The target is an outer membrane lipoprotein BamD-like domain-containing protein from Nitrospirota, or possibly one domain of it: MLSASQGWQFWNSMGDITSTSDPFKLLNLANEFDRAGVLTYAIELYIKILDQYPDTLEAVAARLAVFLIAKRYENEGNKETAISLVRKVTVIANENC

The starting binder is an antibody Fv, numbered here sequentially along each chain: VH: QVQLQESGPGLVKPSETLSLTCTVSGFEVGVMPLHWVRQAPGKGLEWLGVIGFTGITNYNTPFTSRLTISVDTSKNQFSLKLSSVTAADTAVYYCAREKRNAFDHWGQGTLVTVSS VL: EIVLTQSPDFQSVTPKEKVTITCRASQSVKNYLHWYQQKPDQSPKLLIKHASQLESGIPSRFSGSGSGTDFTLTINSLEAEDAATYYCQQEKSSLLTFGQGTKLEIK

Modelled complex:
């Protein structure tokens, strides 16, 4: 499991992977960060998929993943973070309409 | 209406820190990737860095030790600090918004001169 | 680092003619290449995204083509207002880069 500090260093060492145009690879990487508990990086990648590839199965999976993360924050008593996540997803969806 | 506007001092002394602010309207600063790009007089465009959807930053290689990009969501602003400047940092500085991987909105740019 | 090399660096052009500007990438950027127009003393303006997608509000005389490493910006019937410097930009890499620019001037 990567700590937040280790996740940042891992992100920087990945180079072009995080900017790749392959939504499947982006989703897999986001899921790895999510499983590792490095949620800031996971969320960044999920939202990138929603912005760049809105009409893909990967976008459907990414939206669900962000919703589940928001639910986890809400269950932990962090409603402000959960609301902020839902707002980000909503704004991205409106910009793509 | 999406708008971005750079502000800050036009003159900075060598070895000091260049500090600029981009004020954003028409969207929230924390929901889109935001970039700084500069252009030395008579030269091409140079990407400096980005602050992403969640506040994660990525800086161009020459600037990793000197550049800080940050956001202030209460003022709907994001900022650039570039430390230890030299004359080579004289440029027009632009802030820009990324939407679907392209820079769809740019500020007007602000000239910063590094001189004694 | 992905280097973008534009050709030509400078071109003096006649109105109504077709103008072609090229951008070559040092490695494949697929279709993650964008074109910007910068008129004198103005900020850049997005013309074309993803190699060939014309941005809303941009005249149809502008078009883009290519994928991988070789890309072309075409102005089919040049107008005087098109005198500007044109930049390609890739975002395939997390280290974004621009081409060196192509300056068009009107004869």
């Amino acid at each position: 499991m990567l700590s937040a500090s280790q996740g940042w260093q891992f992100w920087n060492s990945m180079g072009d992977i995080t900017s790749t145009s392959d939504p499947f690879k982006l989703l897999n990487l986001a899921n790895e960060f999510d499983r590792a508990g490095v949620l800031t990086y996971a969320i960044e990648l999920y939202i990138k998929i929603l912005d760049q590839y809105p009409d893909t199965l990967e976008a459907v999976a990414a939206r669900l993943a962000v919703f589940l993360i928001a639910k986890r924050y809400e269950n932990e008593g962090n409603k402000e973070t959960a609301i902020s996540l839902v707002r980000k997803v909503t704004v991205i969806a409106n910009e793509n309409c | 209406q999406v708008q971005l506007q750079e502000s800050g001092p036009g003159l900075v002394k060598p070895s000091e820190t260049l500090s600029l602010t981009c004020t954003v309207s028409g969207f929230e600063v924390g929901v889109m990737p935001l970039h700084w790009v500069r252009q030395a007089p008579g030269k091409g465009l140079e990407w400096l860095g980005v602050i992403g959807f969640t506040g994660i930053t990525n800086y161009n290689t020459p600037f990793t030790s000197r550049l800080t990009i940050s956001v202030d969501t209460s003022k709907n602003q994001f900022s650039l600090k570039l430390s230890s400047v030299t004359a080579a940092d004289t440029a027009v500085y632009y802030c820009a918004r990324e939407k679907r991987n392209a820079f769809d909105h740019w500020g007007q740019g602000t000239l910063v001169t590094v001189s004694s | 680092e992905i280097v973008l090399t534009q050709s030509p660096d400078f071109q003096s052009v006649t109105p109504k003619e077709k103008v072609t500007i090229t951008c070559r990438a040092s490695q494949s950027v697929k279709n993650y290449l964008h074109w910007y127009q910068q008129k004198p003393d103005q900020s850049p303006k997005l013309l074309i995204k993803h190699a060939s997608q014309l941005e809303s509000g941009i005249p149809s005389r502008f078009s883009g083509s290519g994928s991988g490493t070789d890309f072309t910006l075409t102005i089919n019937s040049l107008e005087a207002e098109d005198a500007a410097t044109y930049y390609c930009q890739q975002e395939k890499s997390s280290l974004l880069t621009f081409g060196q620019g192509t300056k068009l001037e009107i004869k």

The site is mostly helical, with loops along its edge. One stretch of the target, from Thr40 to Gln52, presents the acidic Glu44 and Asp51 among hydrophobic side chains and meets heavy CDR-H2 and part of CDR-H3. Another, from Arg87 to Glu95, faces CDR-H1, while the light chain reaches the target loop around Ser19. The structures and outcomes here are all predictions, with no measured affinity behind them. Each mutant is compared with the parent sequence, meaning the best design up to that point.

The first mutant is heavy M32Y + K99R. Met32 in CDR-H1 lies against target Ile92 and Glu95, and Lys99 in CDR-H3 touches the same glutamate. Predicted binding is improved, and both replacements enter the parent sequence. Tyr32 keeps the methionine's packing and adds a hydrogen bond to Glu95. Arg99 forms a salt bridge with Glu95 and hydrogen bonds to its backbone and to target Asn96. Better polar pairing around this glutamate is the likely reason, though neither replacement can be credited alone.

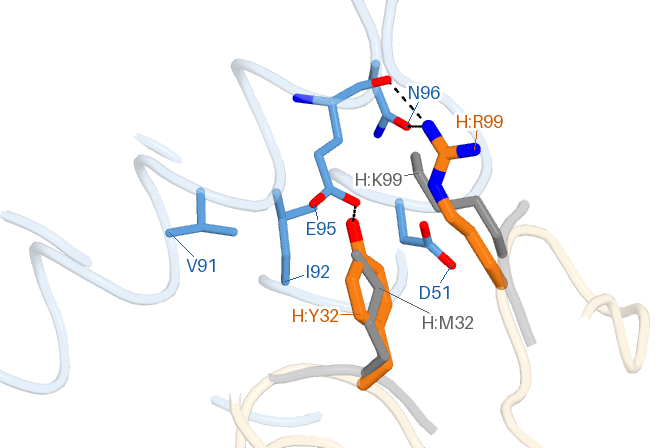
Heavy M32Y + K99R near target Ile92, Glu95 and Asn96, with old side chains gray, new ones orange and target residues blue. Here and below, any dashes link polar atoms that lie close in one sampled model; the text follows the consensus of the predictions, so the two can differ.

Heavy E28S + N101D changes a CDR-H1 glutamate that pairs with target Arg87 and a CDR-H3 asparagine that hydrogen bonds to target Gln52. The pair is predicted to be very harmful, and the Fv can no longer be placed reliably. Losing the salt bridge could be responsible, as could adding a carboxylate near the target's acidic stretch.

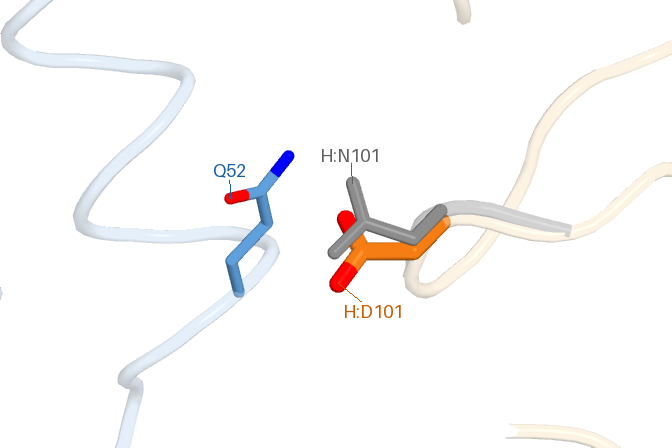
Heavy N101D laid onto the parent's pose, beside target Gln52.

In heavy T57N, the old CDR-H2 threonine only grazes target Trp8. Predicted binding is unchanged, and the parent sequence stays. Asparagine makes the same glancing contact, which suggests that this position contributes little.

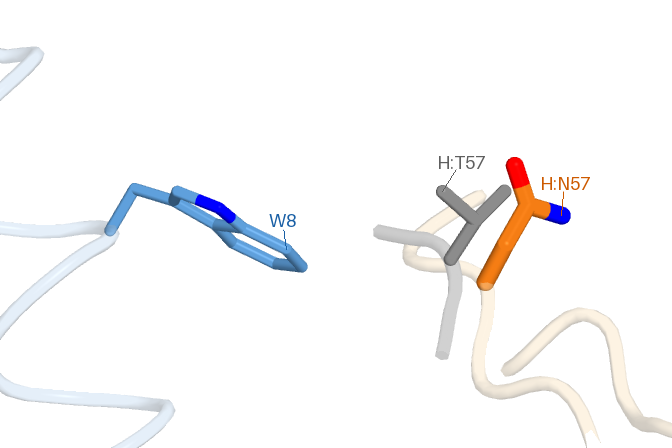
Heavy T57N beside target Trp8.

Heavy G30Y puts a ring on a CDR-H1 glycine whose backbone hydrogen bonds to target Lys88. The replacement is predicted to be harmful. The backbone bond survives and heavy Val31 picks up target Val91, but the tyrosine side chain finds no steady partner. The contacts do not explain the loss; perhaps the loop prefers a conformation that comes more easily to glycine.

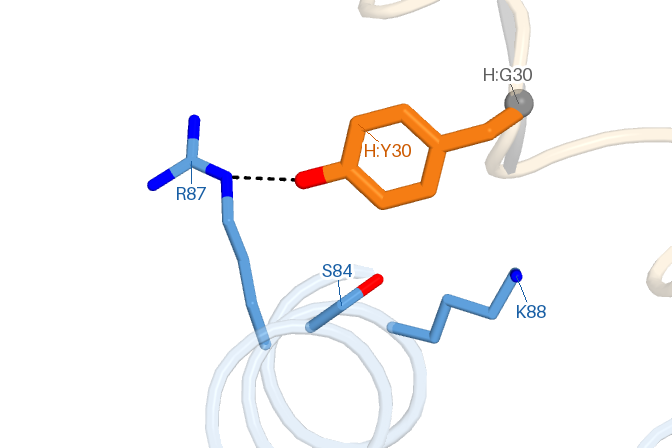
Heavy G30Y with target Ser84, Arg87 and Lys88.

Light E91T replaces a CDR-L3 glutamate that just brushes target Ser19. This is predicted to be helpful, and Thr91 is carried forward. It makes no persistent target contact in this model, and hydrogen bonds disappear between heavy Asn101 and target Gln52 and between the light Lys92 backbone and target Ser19. The gain is therefore not evident from the contacts. Removing a poorly paired negative charge near the interface is one possible explanation.

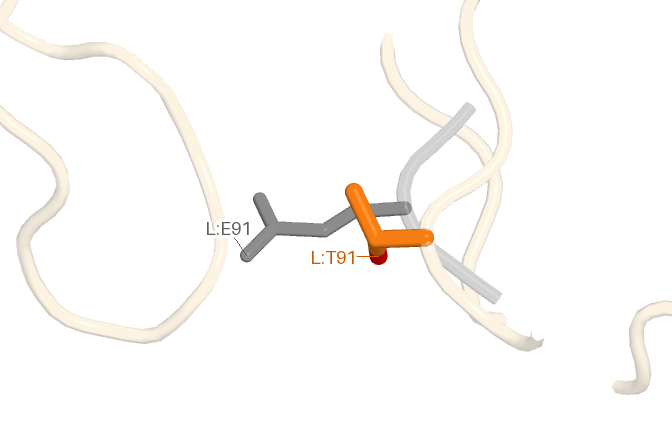
Light E91T, with no target residue close enough to be drawn.

Heavy I56Y + N101Q enlarges two side chains: Ile56 in CDR-H2, which rests on target Thr40, Tyr41 and Glu44, and Asn101, which still lies against target Gln52. Predicted binding is sharply reduced. There is no dependable model of the complex, so crowding at either position remains a guess.

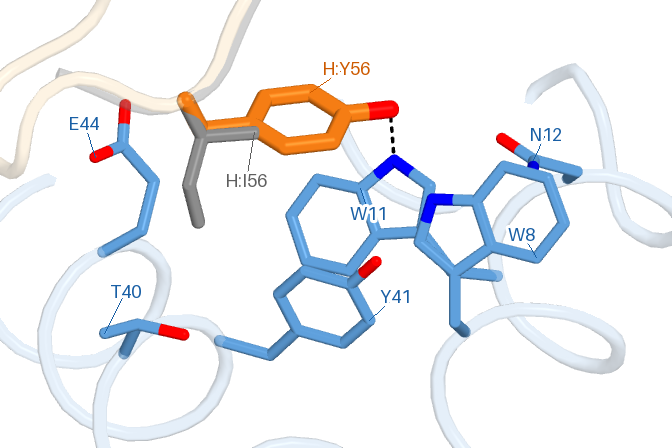
Heavy I56Y among target Trp8, Trp11, Thr40, Tyr41 and Glu44.

Heavy I56H + light S93N changes the same isoleucine along with a CDR-L3 serine at the fringe of target Asp16. The mutant is predicted to be very harmful. His56 keeps target Tyr41 but trades Thr40 and Glu44 for Trp8, and Asn93 has no lasting contact. I suspect the loss of aliphatic packing against the helix, although the two replacements are not tested separately.

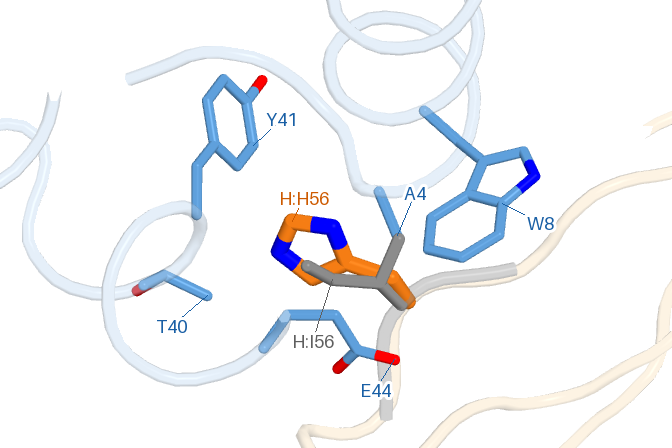
Heavy I56H with target Trp8, Thr40, Tyr41 and Glu44.

Heavy T54V exchanges a hydroxyl for a methyl group in CDR-H2. Thr54 sits against target Ile43 and Glu44 and hydrogen bonds to the glutamate through both side chain and backbone. The exchange is predicted to be harmless, but brings no gain and is not kept. Valine loses the side-chain bond, holds the backbone one and extends its packing to target Thr40 and Lys88. Its similar shape and extra packing probably make up for the hydroxyl.

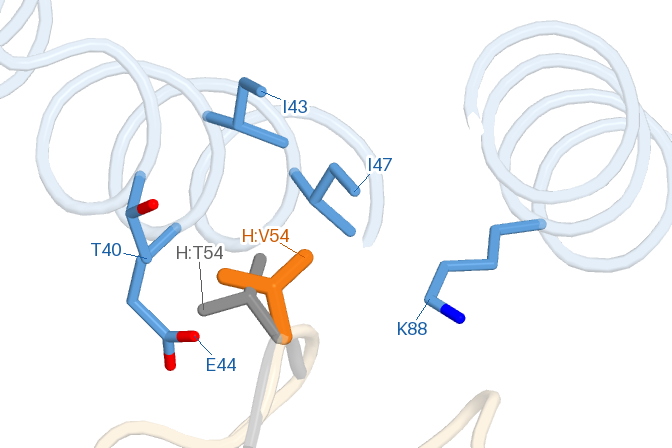
Heavy T54V among target Thr40, Ile43, Glu44 and Lys88.

Heavy T57V makes the same exchange at the threonine that skims target Trp8. It leaves predicted binding unchanged, so threonine remains. Valine has no steady hold on the target, and tolerance of both a polar and a nonpolar replacement fits a peripheral position.

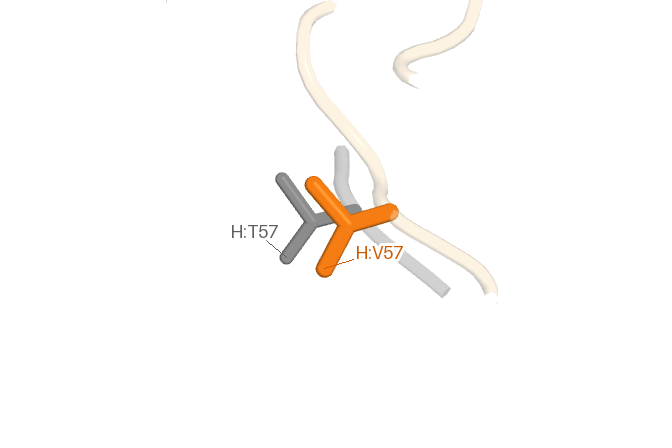
Heavy T57V, with no target residue within drawing distance.

Heavy N101H sets an imidazole in place of the amide that touches target Gln52. Predicted binding is greatly reduced. The histidine actually gains a hydrogen bond to Gln52, but over in CDR-H1, Val31 loses its packing against target Ile92, and Tyr32 its packing against Ile92 and Glu95. The larger ring seems to shift how the Fv sits, at a cost that a local bond cannot repay.

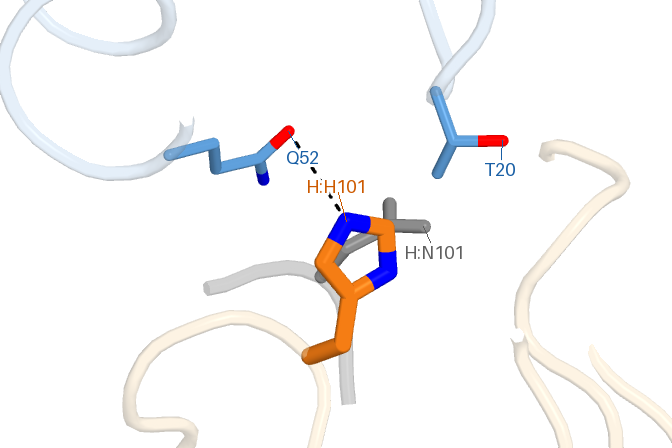
Heavy N101H with target Thr20 and Gln52.

In heavy Y32L, leucine replaces the tyrosine that lies on target Ile92 and Glu95 and hydrogen bonds to the latter. This is predicted to be very harmful. Leu32 touches only target Asp51, heavy Gly30 loses its bond to target Lys88, and heavy Phe53 moves from target Glu44 and Lys48 toward Ile43, Leu85 and Lys88. Leucine has neither tyrosine's hydroxyl nor the reach of tyrosine or methionine, which may be why the neighboring contacts rearrange.

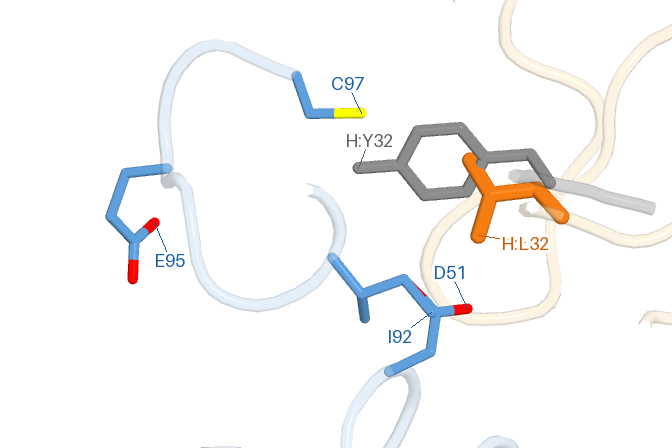
Heavy Y32L with target Asp51, Ile92 and Glu95.

Heavy F53L alters a CDR-H2 residue that spans both helical stretches. Phe53 contacts target Glu44, Ile47, Lys48, Asp51 and Ile92, and its backbone hydrogen bonds to Glu44 and Lys88. With leucine, predicted binding is much reduced. The backbone bonds remain, but packing shrinks to Glu44 and Ile47, and heavy Arg100 swaps its packing against Asp51 for a bond to that residue's backbone. Leucine's particular shape may fit poorly, though these contacts alone do not establish the cause.

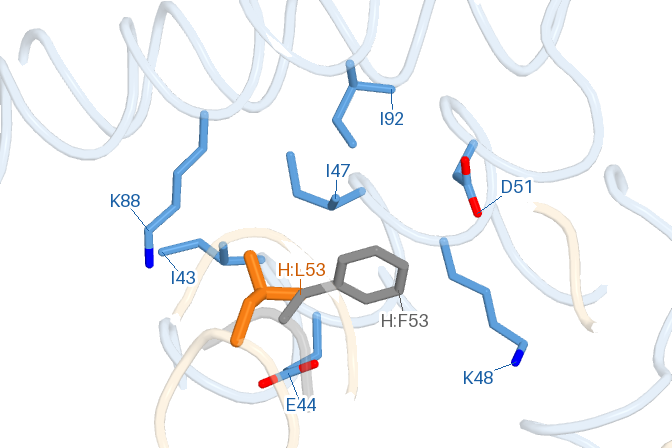
Heavy F53L among target Glu44, Ile47, Lys48, Asp51 and Ile92.

Light Y32S shortens the CDR-L1 tyrosine that hydrogen bonds to target Tyr53. The replacement is predicted to be harmless, and the parent sequence is retained. Serine gives up the bond and makes only faint contact with target Ser21, so that bond apparently counts for little, perhaps because water can substitute for it.

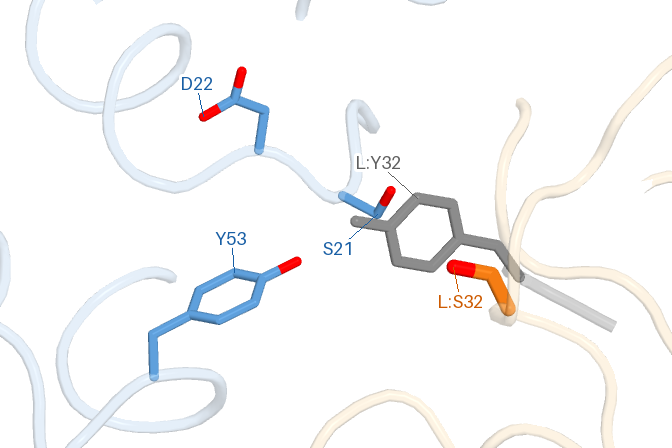
Light Y32S near target Ser21, Asp22 and Tyr53.

Heavy T54D returns to the threonine that touches target Ile43 and bonds to Glu44. Predicted binding is severely reduced, with no credible placement of the Fv. Since valine is tolerated here, the missing hydroxyl is unlikely to be the trouble. More probably the new carboxylate repels Glu44 and is costly to bury beside Ile43.

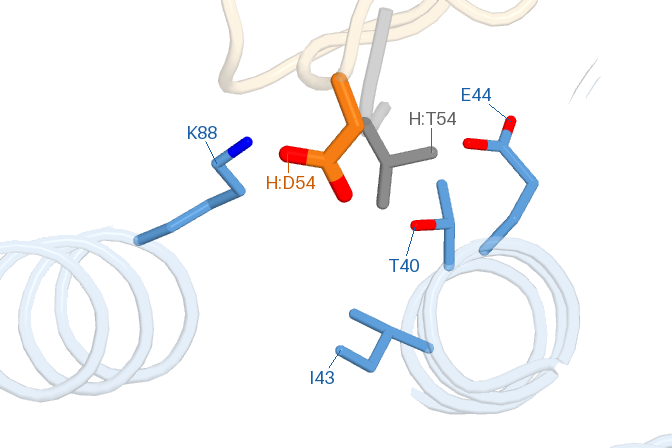
Heavy T54D laid onto the parent's pose, with target Thr40, Ile43, Glu44 and Lys88.

Heavy T54P + N58D changes that threonine together with a CDR-H2 asparagine that scarcely reaches target Asn12. The combination is predicted to be very harmful, and its bound arrangement is uncertain. Proline has no backbone NH to offer target Glu44 and may distort the loop, but the added charge at heavy position 58 could also contribute.

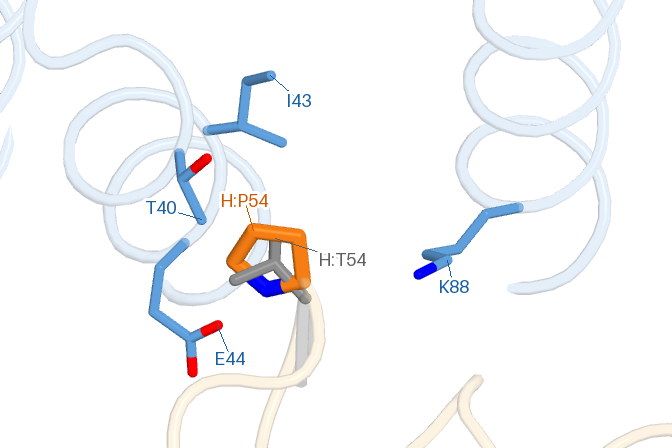
Heavy T54P laid onto the parent's pose, with target Thr40, Ile43, Glu44 and Lys88.

Heavy F53V puts a small, beta-branched side chain in place of the ring that reaches from target Glu44 to Ile92. Predicted binding is improved, and Val53 joins the parent sequence. Like leucine, valine packs only against target Glu44 and Ile47; it keeps the backbone bond to Glu44 but loses the one to Lys88. Heavy Thr54 gains target Thr40 and heavy Arg100 bonds to the Asp51 backbone, yet both also happen with leucine. The contacts thus do not explain the opposite outcomes. My inference is that compact valine lets the loop settle against the helix in a way the longer leucine does not.

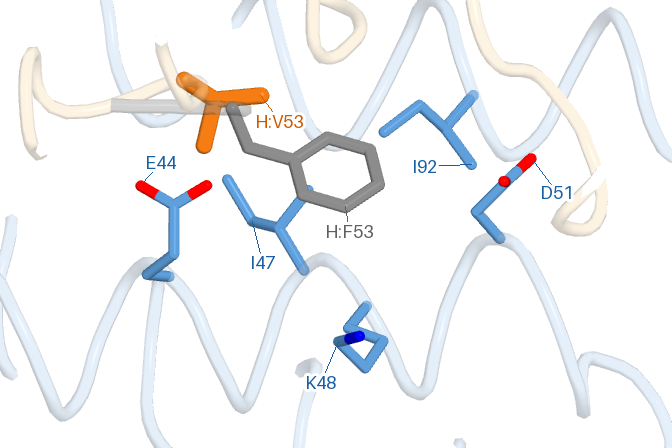
Heavy F53V with target Glu44, Ile47, Lys48, Asp51 and Ile92.

Heavy R100Q + N101Q changes neighbors in CDR-H3. In the current parent sequence, Arg100 hydrogen bonds to target Asp51 and Asn96, while Asn101 bonds to target Thr20 and nestles against Thr20 and Gln52. The mutant is predicted to be harmful. Gln100 keeps the Asp51 bonds but loses Asn96, and Gln101 bonds to Gln52 while releasing Thr20. Heavy Tyr32 also leaves Asp51, although heavy Arg97 gains a salt bridge to target Glu95. The loop probably ties the separate parts of the site together less well, and either replacement could be responsible.

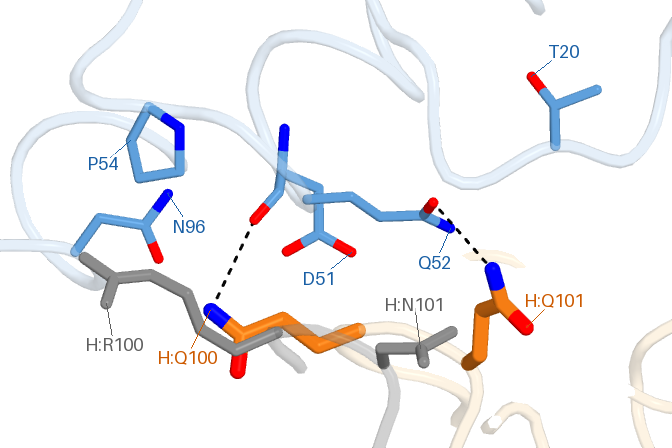
Heavy R100Q + N101Q with target Thr20, Asp51, Gln52 and Asn96.

The best design overall carries heavy M32Y + F53V + K99R and light E91T. Its predicted binding is greatly improved over the start, and its interface is modelled with confidence. Its sequence is: VH: QVQLQESGPGLVKPSETLSLTCTVSGFEVGVYPLHWVRQAPGKGLEWLGVIGVTGITNYNTPFTSRLTISVDTSKNQFSLKLSSVTAADTAVYYCARERRNAFDHWGQGTLVTVSS VL: EIVLTQSPDFQSVTPKEKVTITCRASQSVKNYLHWYQQKPDQSPKLLIKHASQLESGIPSRFSGSGSGTDFTLTINSLEAEDAATYYCQQTKSSLLTFGQGTKLEIK

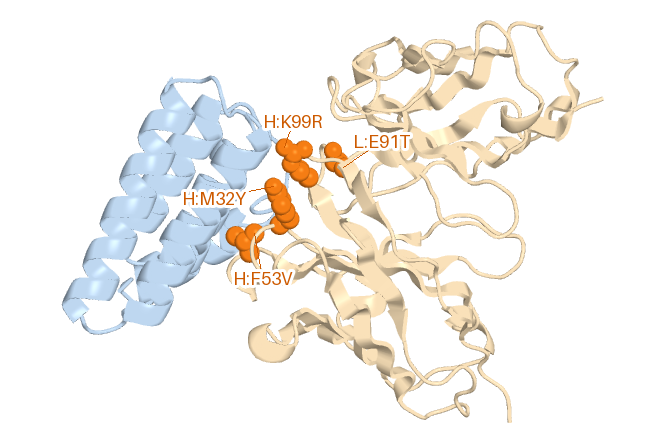
The whole final complex, with the target pale blue, the binder pale orange and side chains that differ from the start as orange spheres.

The predictions favor a binder that holds both helical stretches with its heavy chain. Around target Glu95 and Asn96 they favor long hydrogen bond donors: tyrosine at heavy 32 and arginines at heavy 99 and 100, the last also linking to target Asp51. Along target Thr40 to Ile47 they favor uncharged, beta-branched side chains: valine at heavy 53, threonine or valine at 54 and, on the evidence of paired replacements, isoleucine at 56. Heavy Gly30 and Asn101 are best left small, and the salt bridge from heavy Glu28 to target Arg87 is probably worth keeping. Light 91 does better as threonine than as glutamate, while heavy 57 and light 32 tolerate the replacements tried.

They disfavor an acidic side chain facing target Glu44, leucine at heavy 32 or 53, extra bulk at heavy 30 or 101, and possibly proline at heavy 54 or a ring at heavy 56. In these models, a side chain that suits the local shape and charge appears to matter more than one that simply touches more of the target.